User: How can a nanobody grip a site where greasy helix side chains lie among charged groups, beside a loop with exposed backbone? The target is a Streptomyces pyridoxamine 5'-phosphate oxidase family protein.

Target: MSRATAELPASTRAFLTRPYPATFTTLRRDGTPHVTPVRFTFDASTGLARVTTRAKARKARNVAAGGPADRVALCQADGFRWVTIEGRATVTDDPARLAEAVRRYIVRYRAAPPASLDLVVVEIAVDHVLSLNL

Starting nanobody: QVQLVESGGGLVQPGGSLRLSCAASGFTGGAVFMTWVRQAPGKGPEWIATIFKDGEIFYADSTKGRFTISRDNAKNTLYLQMTSLKPEDTALYYCARYVTDSDTGSTKTYRGPGTQVTVSS

Predicted complex (target, then binder):
Amino acid sequence: MSRATAELPASTRAFLTRPYPATFTTLRRDGTPHVTPVRFTFDASTGLARVTTRAKARKARNVAAGGPADRVALCQADGFRWVTIEGRATVTDDPARLAEAVRRYIVRYRAAPPASLDLVVVEIAVDHVLSLNL
Amino acid sequence: QVQLVESGGGLVQPGGSLRLSCAASGFTGGAVFMTWVRQAPGKGPEWIATIFKDGEIFYADSTKGRFTISRDNAKNTLYLQMTSLKPEDTALYYCARYVTDSDTGSTKTYRGPGTQVTVSS
Repeated sequence: MSRATAELPASTRAFLTRPYPATFTTLRRDGTPHVTPVRFTFDASTGLARVTTRAKARKARNVAAGGPADRVALCQADGFRWVTIEGRATVTDDPARLAEAVRRYIVRYRAAPPASLDLVVVEIAVDHVLSLNL
Repeated sequence: QVQLVESGGGLVQPGGSLRLSCAASGFTGGAVFMTWVRQAPGKGPEWIATIFKDGEIFYADSTKGRFTISRDNAKNTLYLQMTSLKPEDTALYYCARYVTDSDTGSTKTYRGPGTQVTVSS
């Protein structure tokens, strides 16, 4: 867990609690980017960001196929205010980690993730945060 | 064979009540969490409520205070008690059960075919 996430400014932490979607960028096997809107949660105390999705979704498959050097990014924007969080990700369907991801999602968005036959969590160990106009 | 079957739907007048059941059979383990979802014709699915293994419960704002999720683990049955029903509650109601696959440790999701609720005078 990077020191950068533990010492985030209060305005950045507040922005990340708002129930806005973000763009989520992952890399395909050929290195090209895949970018889609997602909902996510971020826990500043652990530095862990979470995206729930289907196991067969491109974003989940990109993470699962990626090497140890591969990085992902989430960018949450509201006009000219934005935060980008970056890190390395893994995909899990572990029951306890999935339940935690769903619980955090409900708290942030006041809705559960869409029901899915193959629901998984992309867990992102955030090690870099960029922001502007917060 | 694992199966989820919803029941208890039907035609009811506005202001009425219904109790939906979702009976689970063939499962070897308990649920990590269980969810009620509804879908009206021509609309996307709408989350109603979730109950977690530890008993923590969350409700959607649209039905909070009128609908109550509960379960009976001995009967492997999930319930949705609906009161003060309105025409906009008309939908197909289905449950989803999220379970640990004991062989792989993975989470699998199962969904029933649903039970129709129609609120009309």

Reply: It has to cover nonpolar surface while giving polar groups partners. Initially, its CDR2 lies against the target helix around Arg103, while CDR3 reaches target Asp93 and Ser116. All structures and binding effects here are computed, not measured. Numbering is sequential along each chain, not by an antibody scheme.

User: Does Phe52Tyr in the binder bring stronger binding than the parent sequence?

Reply: No, predicted binding weakens. In CDR2, Phe52 rests against target Ala99, Val102, Arg103 and Ile106. Tyrosine hydrogen-bonds to the helix backbone but leaves Val102 and Ile106, suggesting that its hydroxyl poorly repays the lost nonpolar contact.

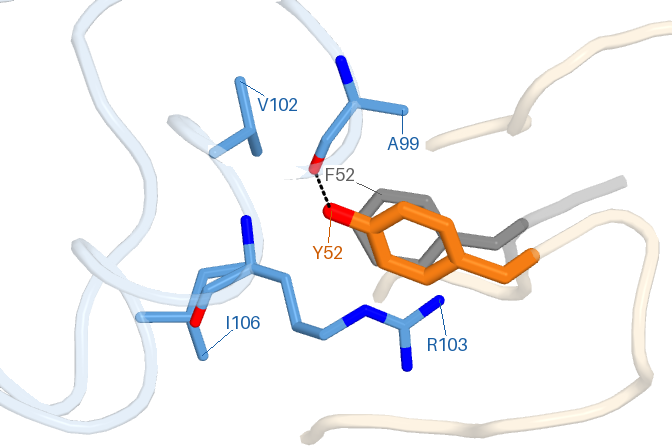
Phe52Tyr, with the old side chain gray, the new one orange, and target Ala99, Val102, Arg103 and Ile106 blue. Each close-up shows one of several predicted models, with close polar atoms joined by dashes; the text counts only contacts that most of the models share.

User: Is the Met34Gln, Ser102Pro mutant a stronger or weaker binder?

Reply: Stronger, by prediction, so both mutations enter the parent sequence. Neither binder position, 34 in CDR1 or 102 in CDR3, steadily touches the target before or after, so contacts don't explain the gain.

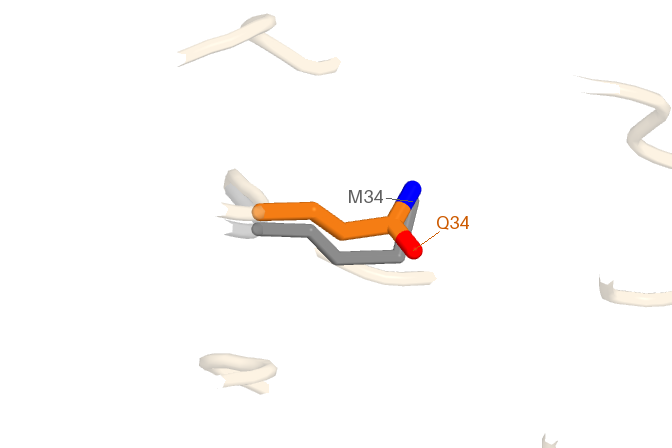
Met34Gln, with no target residue near enough to draw.

User: Can I order Thr107Tyr without worrying about losing binding?

Reply: No, binding is expected to drop. In CDR3, Thr107 hydrogen-bonds to the backbone of target Asp93 and touches Leu98. Tyrosine trades these for contact with target Pro95, perhaps because its ring cannot fit where threonine sits.

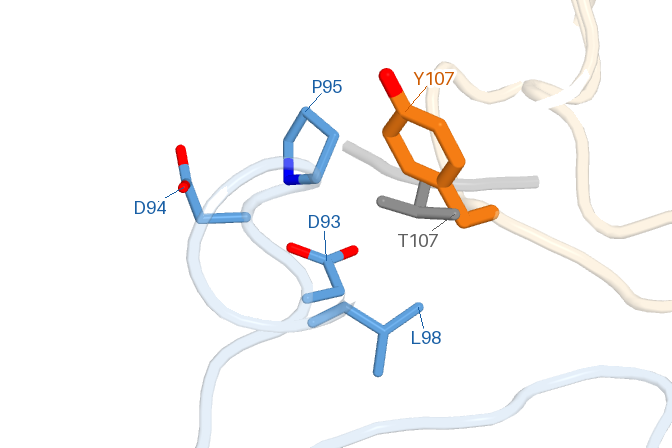
Thr107Tyr with target Asp93, Asp94, Pro95 and Leu98.

User: Does Phe52Val with Glu56Lys strengthen binding?

Reply: No, predicted binding weakens sharply, and no reliable pose emerges. In the parent sequence, Phe52 covers the helix and Glu56 forms a salt bridge with target Arg103. Shrinking the former and reversing the latter's charge could each hurt.

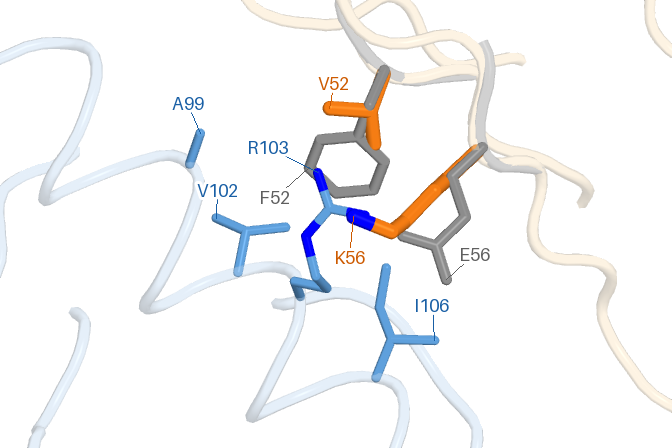
Phe52Val and Glu56Lys laid onto the earlier pose, with target Ala99, Val102, Arg103 and Ile106.

User: Is Ser106Tyr stronger or weaker than the parent sequence?

Reply: Weaker, as modelled. This CDR3 serine hydrogen-bonds to target Asp93. Tyrosine instead leans on target Asp93 and Val120, and binder Thr107 loses its backbone pairing with Asp93. The bulk may displace the loop.

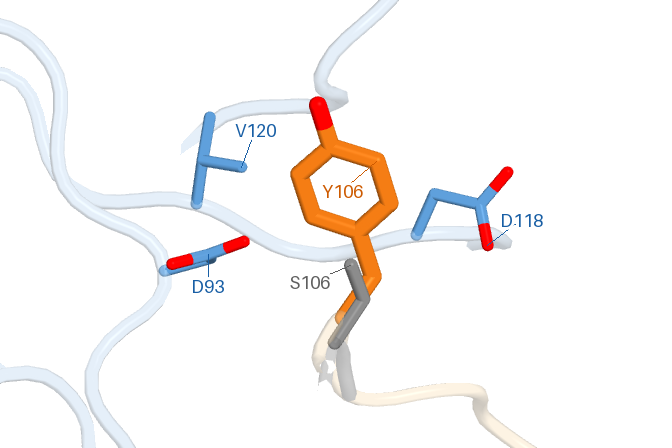
Ser106Tyr with target Asp93, Asp118 and Val120, the old binder laid onto the new pose.

User: Can I order Phe52Trp with Thr107Gln and keep binding?

Reply: No, a large drop is predicted, with no dependable pose to inspect. Both side chains grow, which might disrupt the fit of binder position 52 on the helix or of 107 beside target Asp93.

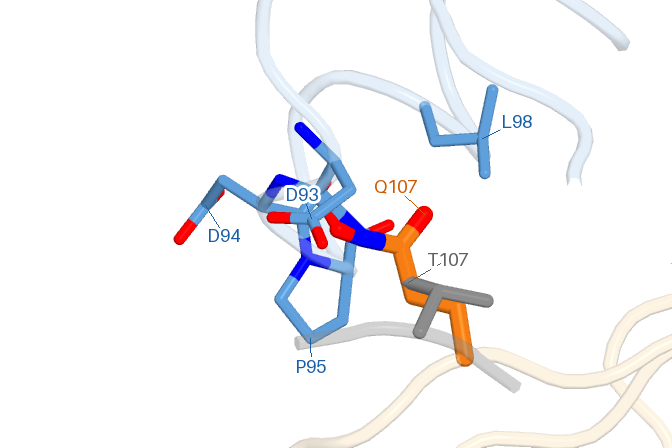
Thr107Gln with target Asp93, Asp94, Pro95 and Leu98.

User: Does Thr100Tyr bring stronger binding?

Reply: Yes, stronger binding is predicted, and it joins the parent sequence. This CDR3 threonine touches target Pro95; tyrosine keeps that contact while also lying against target Asp93 and hydrogen-bonding to it. Binder Thr107 switches its backbone pairing from target Asp93 to Leu119, so the gain may reflect both longer reach and a resettled loop.

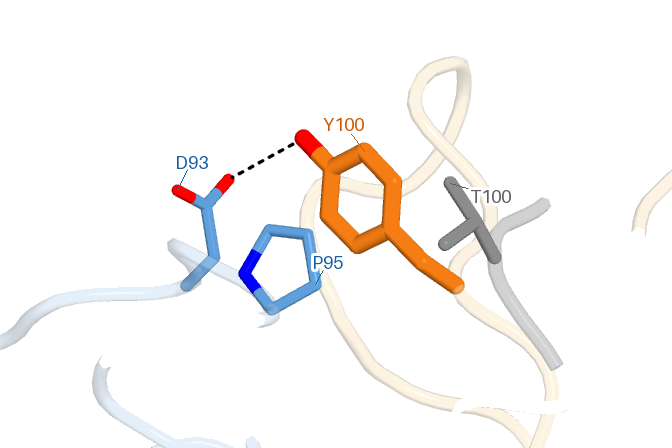
Thr100Tyr with target Asp93 and Pro95, the old binder laid onto the new pose.

User: Is Tyr59Asp with Tyr98Met stronger or weaker?

Reply: Weaker, in the prediction. In CDR2, position 59 keeps its backbone hydrogen bond to target Arg110. In CDR3, Met98 retains target Leu119 but exchanges Ala115 for Leu98. Binder Tyr100 leaves target Asp93, and binder Thr107 loses its pairing with Leu119, hinting at a disturbed CDR3.

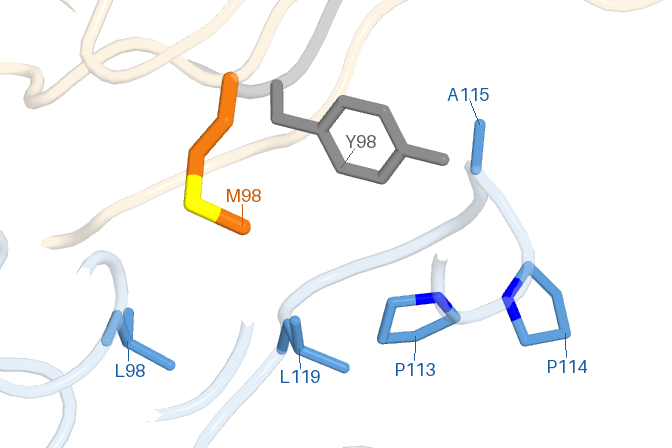
Tyr98Met with target Leu98, Pro113, Pro114, Ala115 and Leu119.

User: Can I order Tyr59Trp with Ser106Gly without losing binding?

Reply: Yes, binding is expected to improve, and both are carried forward. Binder Trp59 keeps the backbone bond to target Arg110. Binder Gly106 gives up serine's contact with target Asp118 and only grazes Asp93, Leu119 and Val120, while binder Tyr100 loses its hydrogen bond to Asp93. These contacts leave the improvement unexplained.

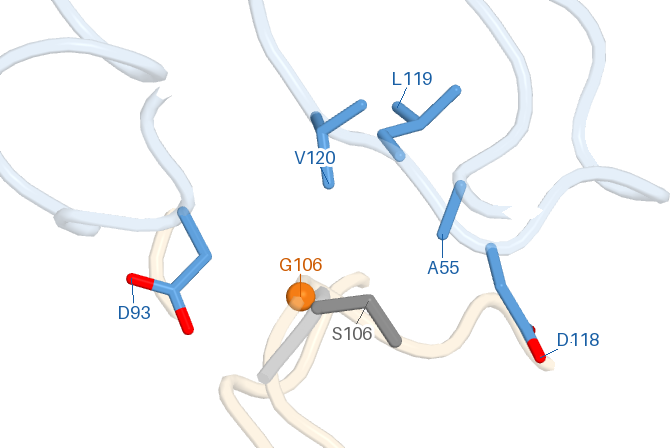
Ser106Gly with target Ala55, Asp93, Asp118, Leu119 and Val120.

User: Does Asp54Ile with Tyr100Leu strengthen binding?

Reply: No, computed binding falls steeply. Isoleucine in CDR2 cannot replace the aspartate's salt bridge to target Arg103, and leucine keeps target Pro95 but misses Asp93. Either loss could matter.

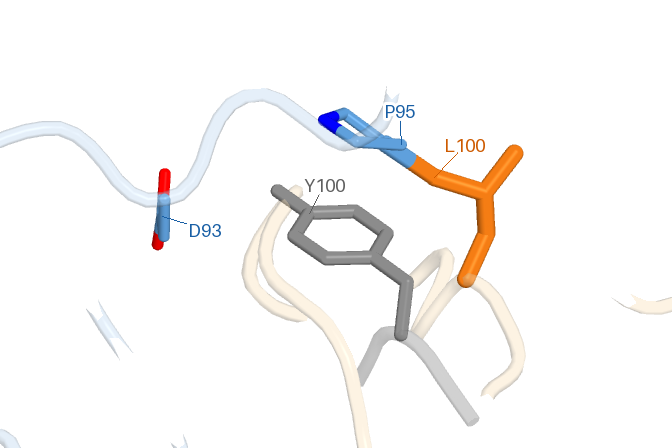
Tyr100Leu with target Asp93 and Pro95.

User: Is Gly106Asn with Thr107Glu a stronger or weaker binder?

Reply: Much weaker, by prediction. Binder Asn106 merely brushes target Asp118. Glu107 touches target Leu117, abandoning threonine's contact with Leu98 and backbone pairing with Leu119. A carboxylate may be ill suited among these leucines and aspartates.

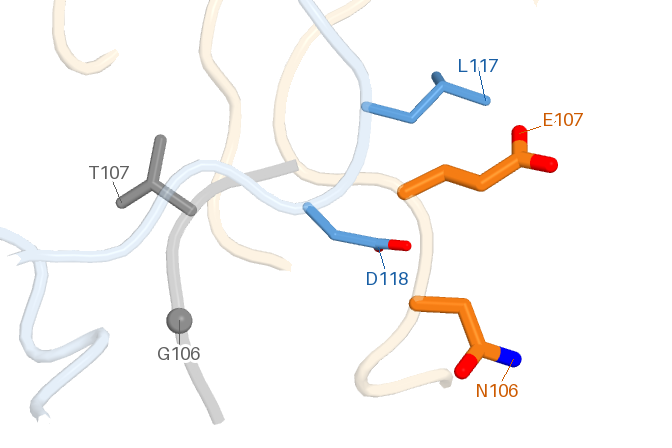
Gly106Asn and Thr107Glu with target Leu117 and Asp118, the old binder laid onto the new pose.

User: Can I order Phe33Tyr with Tyr98Phe without sacrificing binding?

Reply: No, binding is predicted to drop. In CDR1, either ring at 33 meets target Val102. Binder Phe98 keeps target Ala115 but loses Leu119 and the hydrogen bond to Pro113's backbone. The missing hydroxyl is a plausible cause, though it isn't isolated.

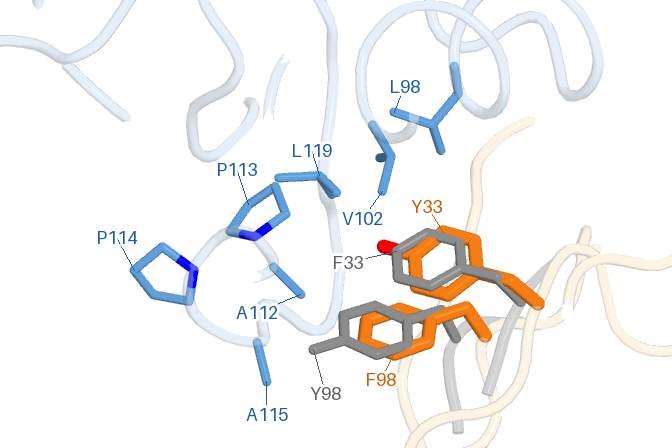
Phe33Tyr and Tyr98Phe with target residues including Val102, Pro113, Ala115 and Leu119.

User: Does Phe33Asn with Tyr110Val improve binding?

Reply: No, modelled binding is far weaker, and the binder's placement is uncertain. In the parent sequence, Phe33 covers target Val102, while Tyr110 in CDR3 just skims target Ala115. Removing these rings may cost nonpolar contact or loop support.

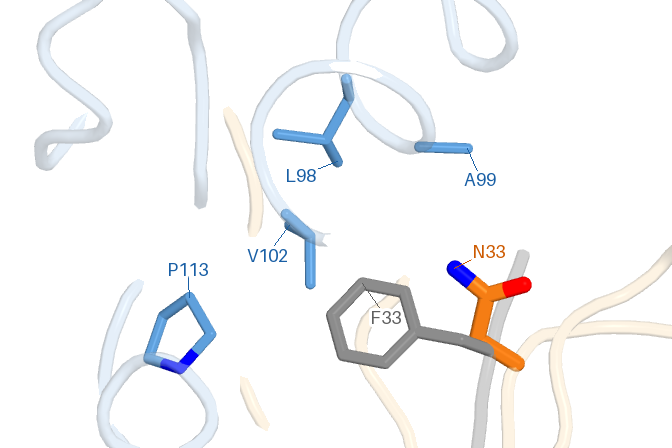
Phe33Asn laid onto the earlier pose, with target Leu98, Ala99, Val102 and Pro113.

User: Is Tyr98Glu with Thr109Asn stronger or weaker?

Reply: Far weaker, as computed. Binder Tyr98 hydrogen-bonds to the target backbone at Pro113, and binder Thr109 does so at Ala115, Ser116 and Leu117; both also touch target Leu119. The mutant shifts pose, leaving both replacements only glancing off target Arg103, which suggests CDR3 has lost its anchorage.

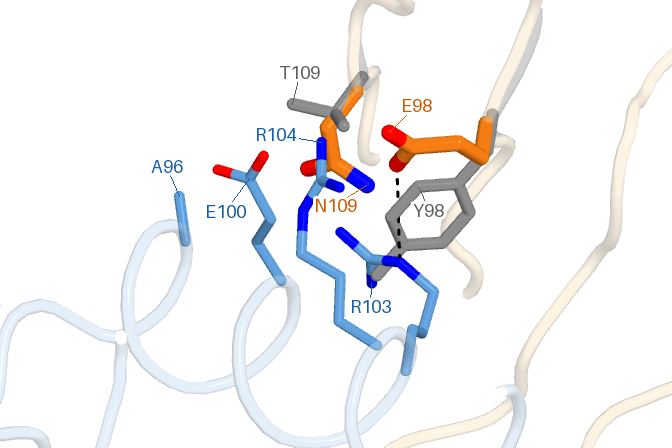
Tyr98Glu and Thr109Asn with target Ala96, Glu100, Arg103 and Arg104, the old binder laid onto the new pose.

User: Can I order Phe52Leu with Tyr100Pro and retain binding?

Reply: No, a large loss is expected. Of phenylalanine's helix contacts, leucine retains only target Arg103. Proline touches target Pro95 but not Asp93, and binder Thr107 loses its pairing with target Leu119. Poorer helix coverage and a constrained loop could both contribute.

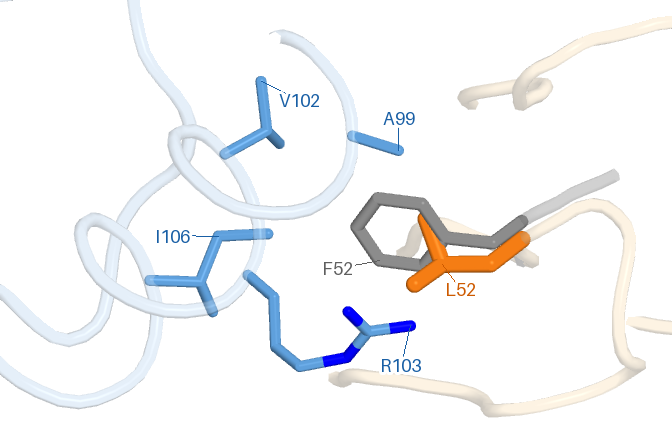
Phe52Leu with target Ala99, Val102, Arg103 and Ile106.

User: Does Thr50Ala bring stronger binding?

Reply: No, predicted binding weakens. In CDR2, Thr50 sits against target Ile106, which alanine scarcely reaches, probably leaving that nonpolar side chain less covered.

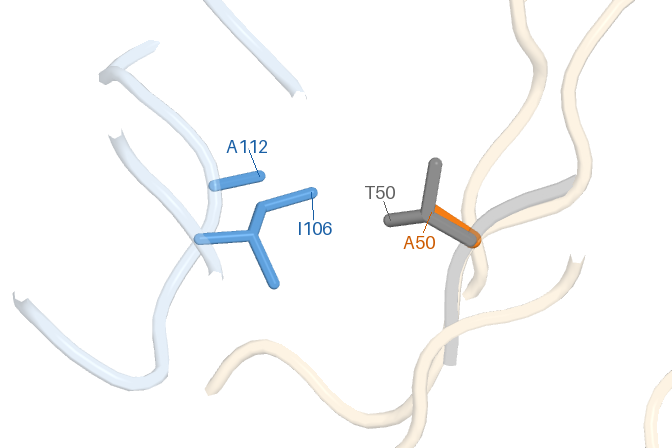
Thr50Ala with target Ile106 and Ala112.

User: Which design comes out best?

Reply: The one carrying Met34Gln, Tyr59Trp, Thr100Tyr, Ser102Pro and Ser106Gly, which is predicted to bind far better than the start, with a confidently modelled interface.

Its sequence: QVQLVESGGGLVQPGGSLRLSCAASGFTGGAVFQTWVRQAPGKGPEWIATIFKDGEIFWADSTKGRFTISRDNAKNTLYLQMTSLKPEDTALYYCARYVYDPDTGGTKTYRGPGTQVTVSS

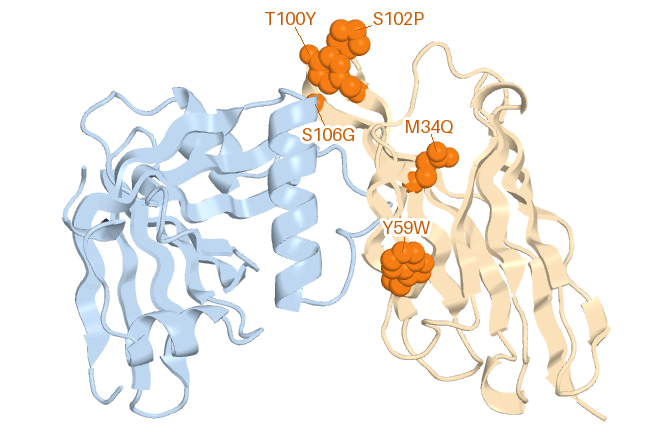
The final complex, with the target pale blue, the binder pale orange and side chains differing from the start as orange spheres.

User: What does this target want from a binder?

Reply: The predictions favor nonpolar cover for its helix, bordered by acids. Binder Phe33, Trp47, Thr50, Phe52 and Phe58 cover the patch around target Val102 and Ile106. Binder Asp54 and Glu56 pair with target Arg103, and binder Asp61 with target Arg110.

In CDR3, they favor tyrosines at 98 and 100, reaching target Pro113 and Asp93 respectively, and compact threonines at 107 and 109 along the target backbone, with binder Lys108 meeting target Asp118. They disfavor replacing Phe52, trimming Thr50 or adding bulk at 106 or 107. Losing the CDR2 acids or those CDR3 tyrosines also looks costly, though that evidence comes only from paired mutations.